Target, an AAA ATPase AAA+ lid domain-containing protein: MLSSLAFQGRTHIFKIHARSMSVERDIRFELLARLCPNSTGAEIRSVCTEAGMFAIRARRKIATEKDFLEAINKVIKSYAKFSATPRYMTYN

Starting design, a 94-residue minibinder: SNMVEEFLEKLRAAGISEEKVEEFRRRLEETREEFEAIAREAYAFDPGATEEDVERLTARAAILRNAQSFVAEVDISDEELDAILRALAEVLFN

In silico complex, binder last:
Amino acid sequence: MLSSLAFQGRTHIFKIHARSMSVERDIRFELLARLCPNSTGAEIRSVCTEAGMFAIRARRKIATEKDFLEAINKVIKSYAKFSATPRYMTYN
Amino acid sequence: SNMVEEFLEKLRAAGISEEKVEEFRRRLEETREEFEAIAREAYAFDPGATEEDVERLTARAAILRNAQSFVAEVDISDEELDAILRALAEVLFN
């Protein structure tokens, strides 16, 4: 498969896993996929699982887009720590 | 044998009462067909996917979705929540 299908494939994989979770309405899965460049299906599955874990930790029935964004930071951007994450990216 | 039984055994080992473990099992059984259908759809375009792949994704989805409702609906202490989170991490990320 070509790289352009990787983006659309990543969006599709997010949507599939989100259907097996309790998630808020109108999550922007295209945005989430853009934040996971060069990611495997297994990594995207891990992101969705981690998003669910954030909701469970908070005792919420519903995983939110914020949970998915935090999960991306935990799963995908963990490698950025080796490259000395810019300080402005850690602000807030 | 399977991911569901491994998860429930980890809950027992962590001190979750049999009543709560069996309630979790009941919820898993009630939703099994729904998650199997979703898992088969997820692999519909993958000619390399096996029945084991479908079973693994079914169990993973069922455990995760039911944990979301369980910790919100059942009277779970902070210690029990920590135990559930550890069991989820050990089972869902391997």

The site centred on a target helix bearing T49, G52, M53 and I56, with E50 and the basic R57, R59 and K61 around them. Binder helices 3 and 4 covered this surface, while helix 2 met a second patch around target R19 and S20. All structures and changes in binding described here were computed, and none was measured.

## Mutant 1

A61→L/L92→I changed an alanine that grazed target S20 and a leucine that rested on target T49. Carrying both, the binder was predicted to be weaker than the starting design. L61 packed against target S20, but I92 nearly lost target T49, and three contacts elsewhere disappeared. The larger L61 or the β-branched I92 may have shifted the helices.

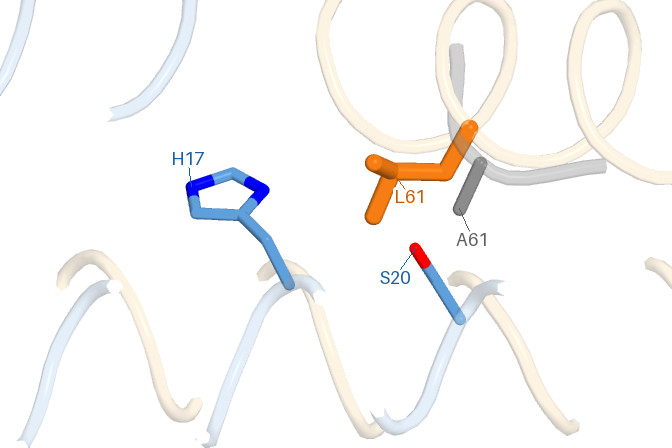
A61→L near target H17 and S20, with the old side chain gray, the new one orange and target residues blue. Throughout, dashed lines are the polar contacts of just the one model drawn; a bond that most other predictions lack is treated as absent in the text.

## Mutant 2

In E41→Q/L57→F/L88→R, the original glutamate paired with target R19, L57 skimmed target H17, and L88 covered target M53 and I56. Modelled engagement of the target waned sharply. F57 settled against the histidine, but the salt bridge vanished and R88 reached only the methionine. Losing an ion pair and putting a charge on a hydrophobic patch were both plausible costs.

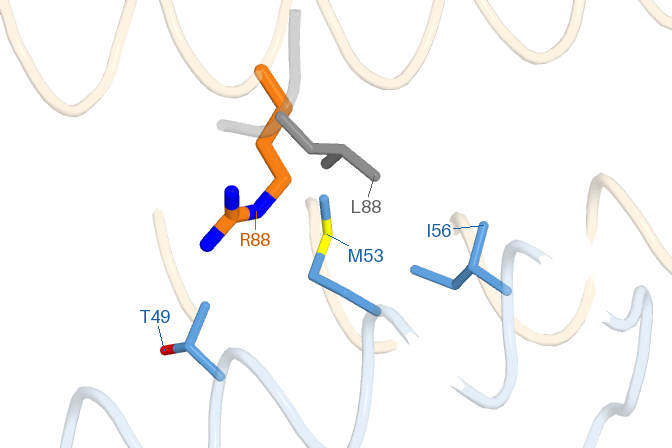
L88→R beside target T49, M53 and I56.

## Mutant 3

L81→Y/A89→F replaced a leucine lying on target I56 and R59 and an alanine at the edge of target M53. The pair made for a much worse predicted binder. Y81 hydrogen-bonded to the target backbone at I56 and R57, while F89 added little. Binder Q68 lost its packing on target S22 and K61, suggesting that making room for the rings disturbed helix 3.

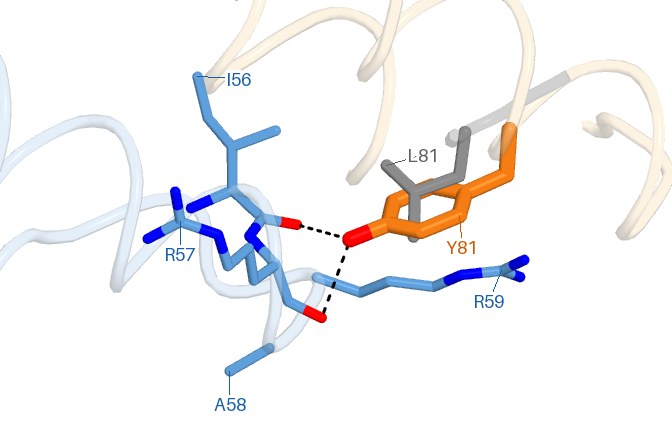
L81→Y with target I56, R57, A58 and R59.

## Mutant 4

A67→Y/S77→Q altered an alanine facing target I56 and a loop serine whose backbone bonded to target R59. The mutations greatly weakened predicted binding. The binder could not be placed reliably on the target, so no contacts explained the result, although a rigid tyrosine may have been too bulky for position 67.

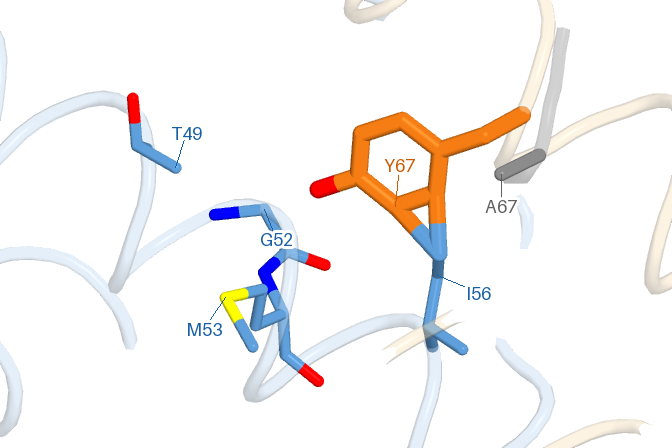
A67→Y with target T49, G52, M53 and I56.

## Mutant 5

Before A67→M/L85→I/A89→R, A67 touched target I56, L85 spanned target M53, I56 and R57, and A89 hardly reached target M53. With these mutations the binder was predicted to be stronger, and it became the best design so far. M67 and I85 kept their predecessors' partners. R89 lay along target M53 and formed a salt bridge with target E50, despite the like charge of target K74 nearby. Binder R65 also gained a bond to the backbone of target R19. The new ion pair was a likely contributor, though it was not tested alone.

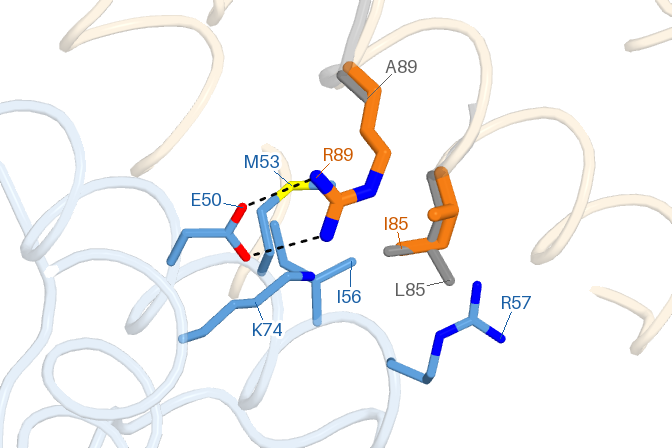
L85→I and A89→R among target E50, M53, I56, R57 and K74.

## Mutant 6

Q68→K/V71→E changed a glutamine bonded to the target backbone at both S22 and K61, and a valine against target I56. Computed engagement fell steeply. K68 kept only the first bond, and E71 brought a carboxylate against target I56 and R59. A glutamine amide both donates and accepts hydrogen bonds, so lysine, only a donor, probably could not bridge the two loops.

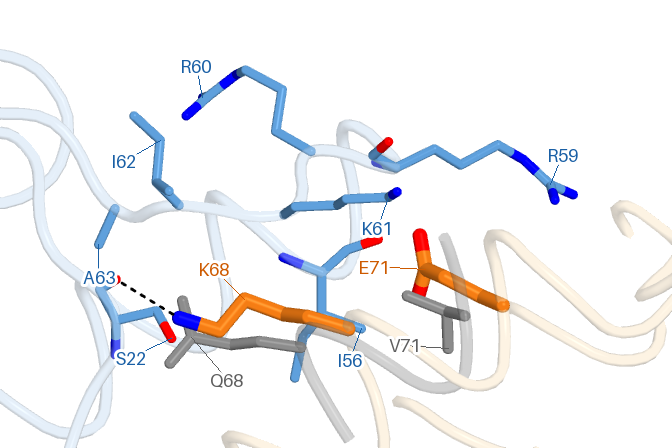
Q68→K and V71→E near target S22, I56, R59 and K61.

## Mutant 7

A72→W/D82→Y replaced an alanine touching target K61 and an aspartate paired with target R57. This made for an essentially unchanged binder in the prediction, and it was not kept. W72 still met the lysine, while Y82 found no lasting partner. The lost salt bridge seemed dispensable, unless the tryptophan compensated.

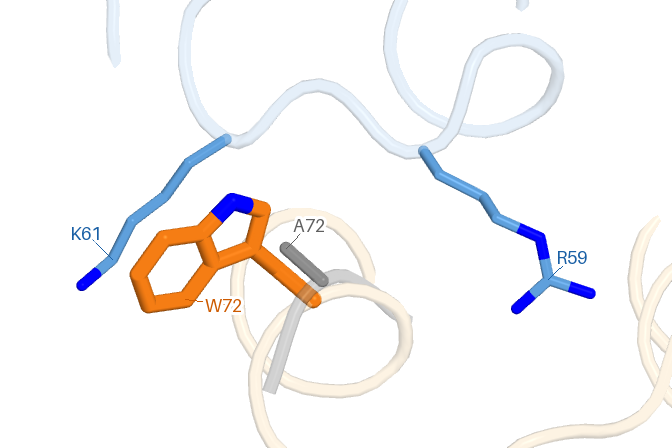
A72→W beside target R59 and K61.

## Mutant 8

L81→Y/R89→I exchanged a leucine now resting on target R57 and R59 and the arginine paired with target E50. Predicted binding weakened severely. I89 could form no salt bridge. Y81 bonded to the backbone of target I56, but binder I76 lost its backbone bond to target R59. Since both designs containing Y81 fared poorly, the missing arginine may not have been the only cause.

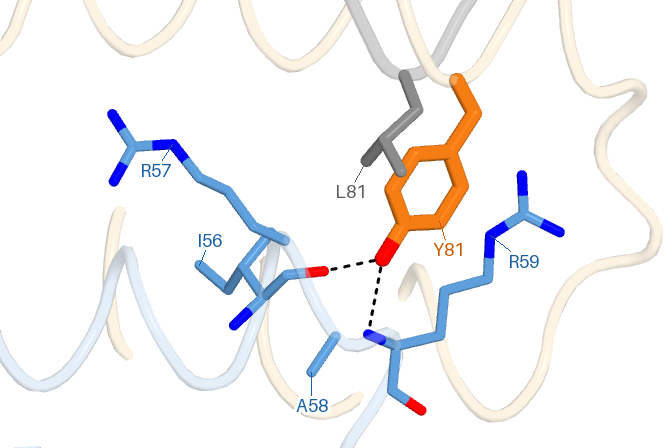
L81→Y alongside target I56 through R59.

## Mutant 9

F35→L/M67→A trimmed side chains that lay against target S20 and I56, respectively. Carrying them, the binder was expected to bind more strongly than mutant 5, and it became the best design so far. Both smaller residues kept their partners. Binder R65 gained a bond to the backbone of target S20, S69 met target K61, and V71 reached target R59. Less bulk may have let helix 3 seat better, though either mutation could have been responsible.

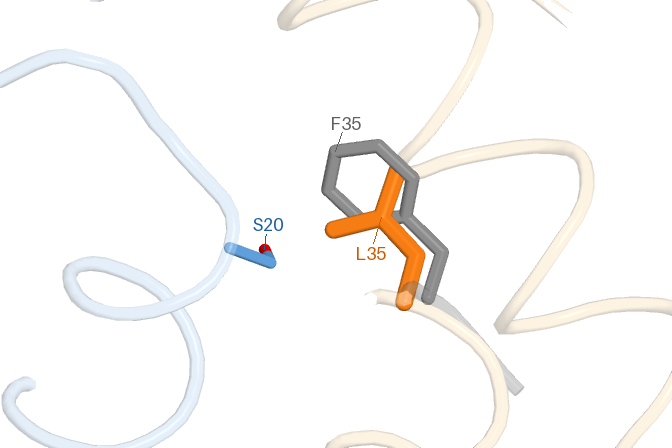
F35→L next to target S20.

## Mutant 10

I38→A/Q68→V/E73→F replaced an isoleucine on target R19 and S20, the bridging glutamine, and a glutamate paired with target K61. Engagement dropped heavily in the model. A38 made almost no contact, and although V68 and F73 both touched target K61, the two backbone bonds and the salt bridge were gone. Nonpolar contact was apparently a poor substitute.

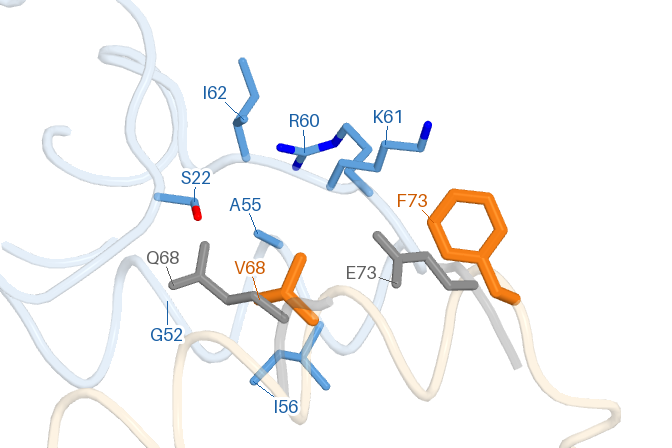
Q68→V and E73→F near target S22, I56 and K61.

## Mutant 11

In S77→Y/D78→Q/I85→Y, the first two residues had held target R59 by a backbone bond and a salt bridge, and I85 had touched target R57. The set made for a similar predicted binder and was not retained. Y77 only brushed target R59, Q78 hydrogen-bonded to it, and Y85 covered target M53 and R57. Added packing may have offset the reduced polar contact.

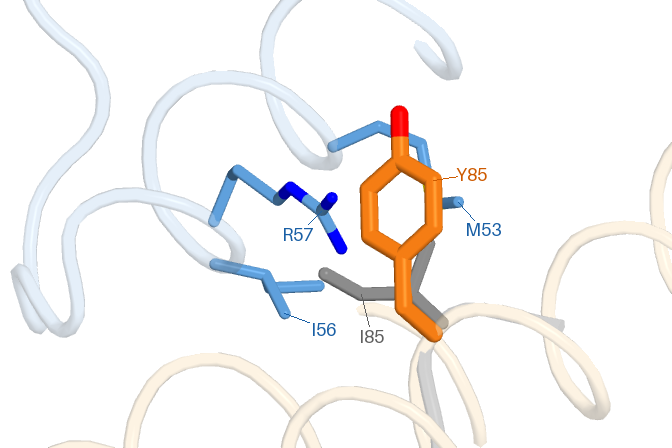
I85→Y with target M53, I56 and R57.

## Mutant 12

L64→N/Q68→T/L81→E changed the leucine over target M21 and G52, the bridging glutamine, and the leucine on target R59. It weakened computed binding by a wide margin. N64 moved to target T49, T68 made neither backbone bond, and binder positions 67, 68 and 88 all lost target I56. A new salt bridge from E81 to target R59 seemingly could not repay that damage to the centre.

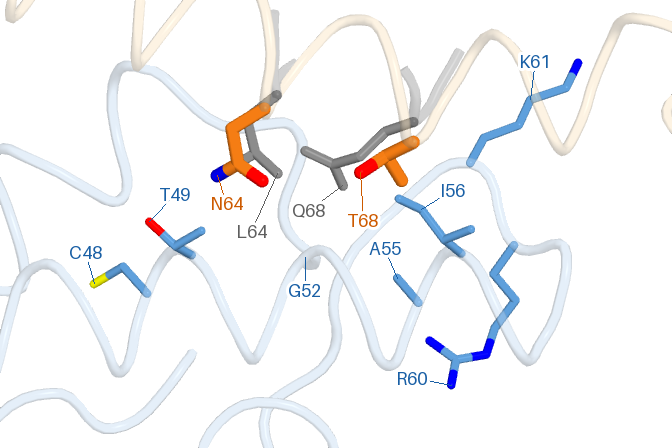
Q68→T and L64→N among target T49, G52, I56 and K61.

## Mutant 13

L64→Y/V71→F/F93→R altered three hydrophobic contacts: L64 with target M21 and G52, V71 with target I56 and R59, and F93 with target T49, E50 and M53. The resulting binder was predicted to be far weaker. Y64 made several bonds to the target backbone, but F71 and R93 largely left the surface, and helix 2 shifted off target S20. The larger side chains probably forced a poorer overall fit.

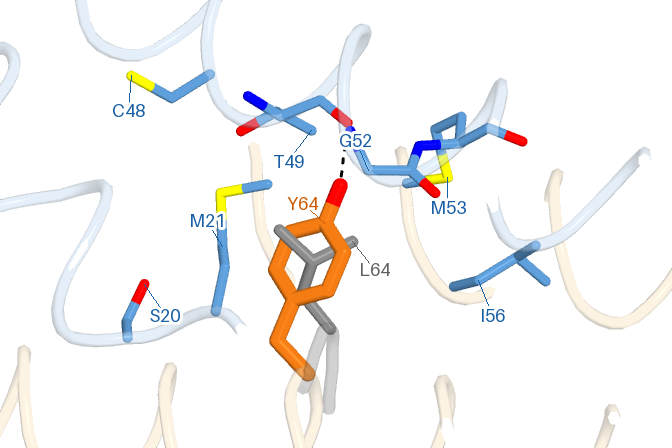
L64→Y near target M21, T49, G52, M53 and I56.

## Mutant 14

E33→D/R60→H/I85→L involved a glutamate with no stable target partner, an arginine near the like-charged target R45, and the isoleucine on target R57. Predicted engagement persisted almost unchanged, so mutant 9 stayed. D33 remained unengaged, H60 hydrogen-bonded to target T49, and L85 added target I56. The contacts did not explain why these apparent gains brought no benefit.

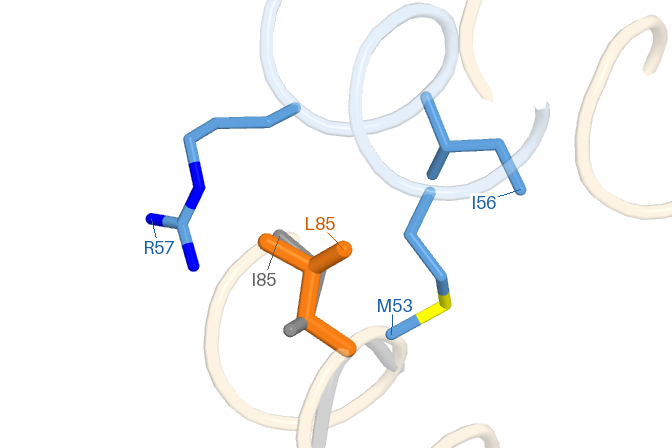
I85→L beside target M53, I56 and R57.

## Mutant 15

R60→H/I85→L/F93→L repeated the mutations near target R45 and R57 and replaced the ring lying over target T49, E50 and M53. It made for a comparable modelled binder and was set aside. H60 again bonded to target T49, L85 spread over target M53, I56 and R57, and L93 met target S46, T49 and E50. Leucine appeared to supply enough hydrophobic surface at position 93.

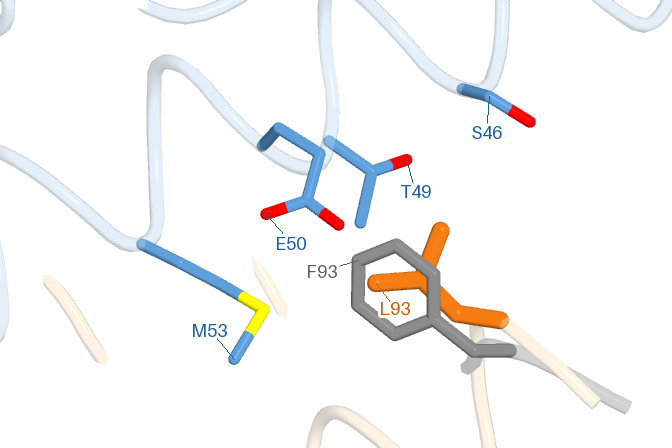
F93→L with target S46, T49, E50 and M53.

## Mutant 16

A61→T/E73→D/F93→L changed the alanine grazing target S20, the glutamate paired with target K61, and the same phenylalanine. It had little effect on predicted binding and was not adopted. T61 packed against target S20 as binder L35 and I38 left it, D73 kept the salt bridge, and L93 retained the ring's partners. Preserving charge and hydrophobic character probably kept the interface serviceable.

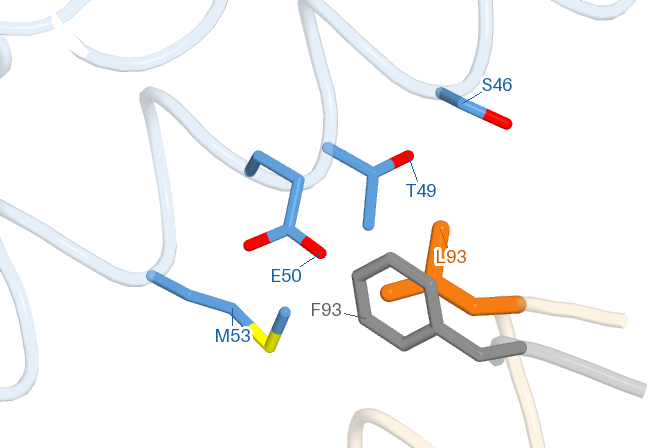
F93→L near target S46, T49, E50 and M53.

## What the predictions favored

The best design overall was mutant 9, which differed from the start by F35→L/L85→I/A89→R and was predicted to bind far better, with a confidently modelled interface.

Final sequence: SNMVEEFLEKLRAAGISEEKVEEFRRRLEETREELEAIAREAYAFDPGATEEDVERLTARAAILRNAQSFVAEVDISDEELDAIIRALREVLFN

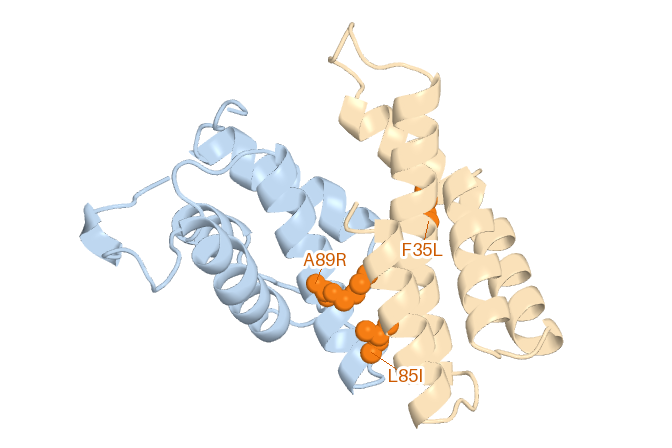
The final complex, with the target pale blue, the binder pale orange and side chains that differ from the start as orange spheres.

Because mutations always came in groups, preferences at single positions remained inferences. The predictions favored a binder with modest aliphatic side chains, L64, A67, V71, L81, L88 and L92, along the target surface from T49 to R59. They also favored Q68 bridging the target backbone at S22 and K61, as every mutant lacking it fared far worse. Around this core, the best design matched target charges, with R89 on E50, E41 on R19, E73 on K61 and D78 on R59, and it placed L35 on target S20.

There was latitude at binder position 85 (leucine, isoleucine or tyrosine), 93 (phenylalanine or leucine) and 73 (either acid), and also at 60, 72, 77, 78 and 82. The predictions argued against aromatic rings at binder positions 64, 67, 71 and 81, and against charges at 71 or 88, facing target I56. Even new hydrogen bonds to the target backbone did not rescue designs that lost established contacts elsewhere.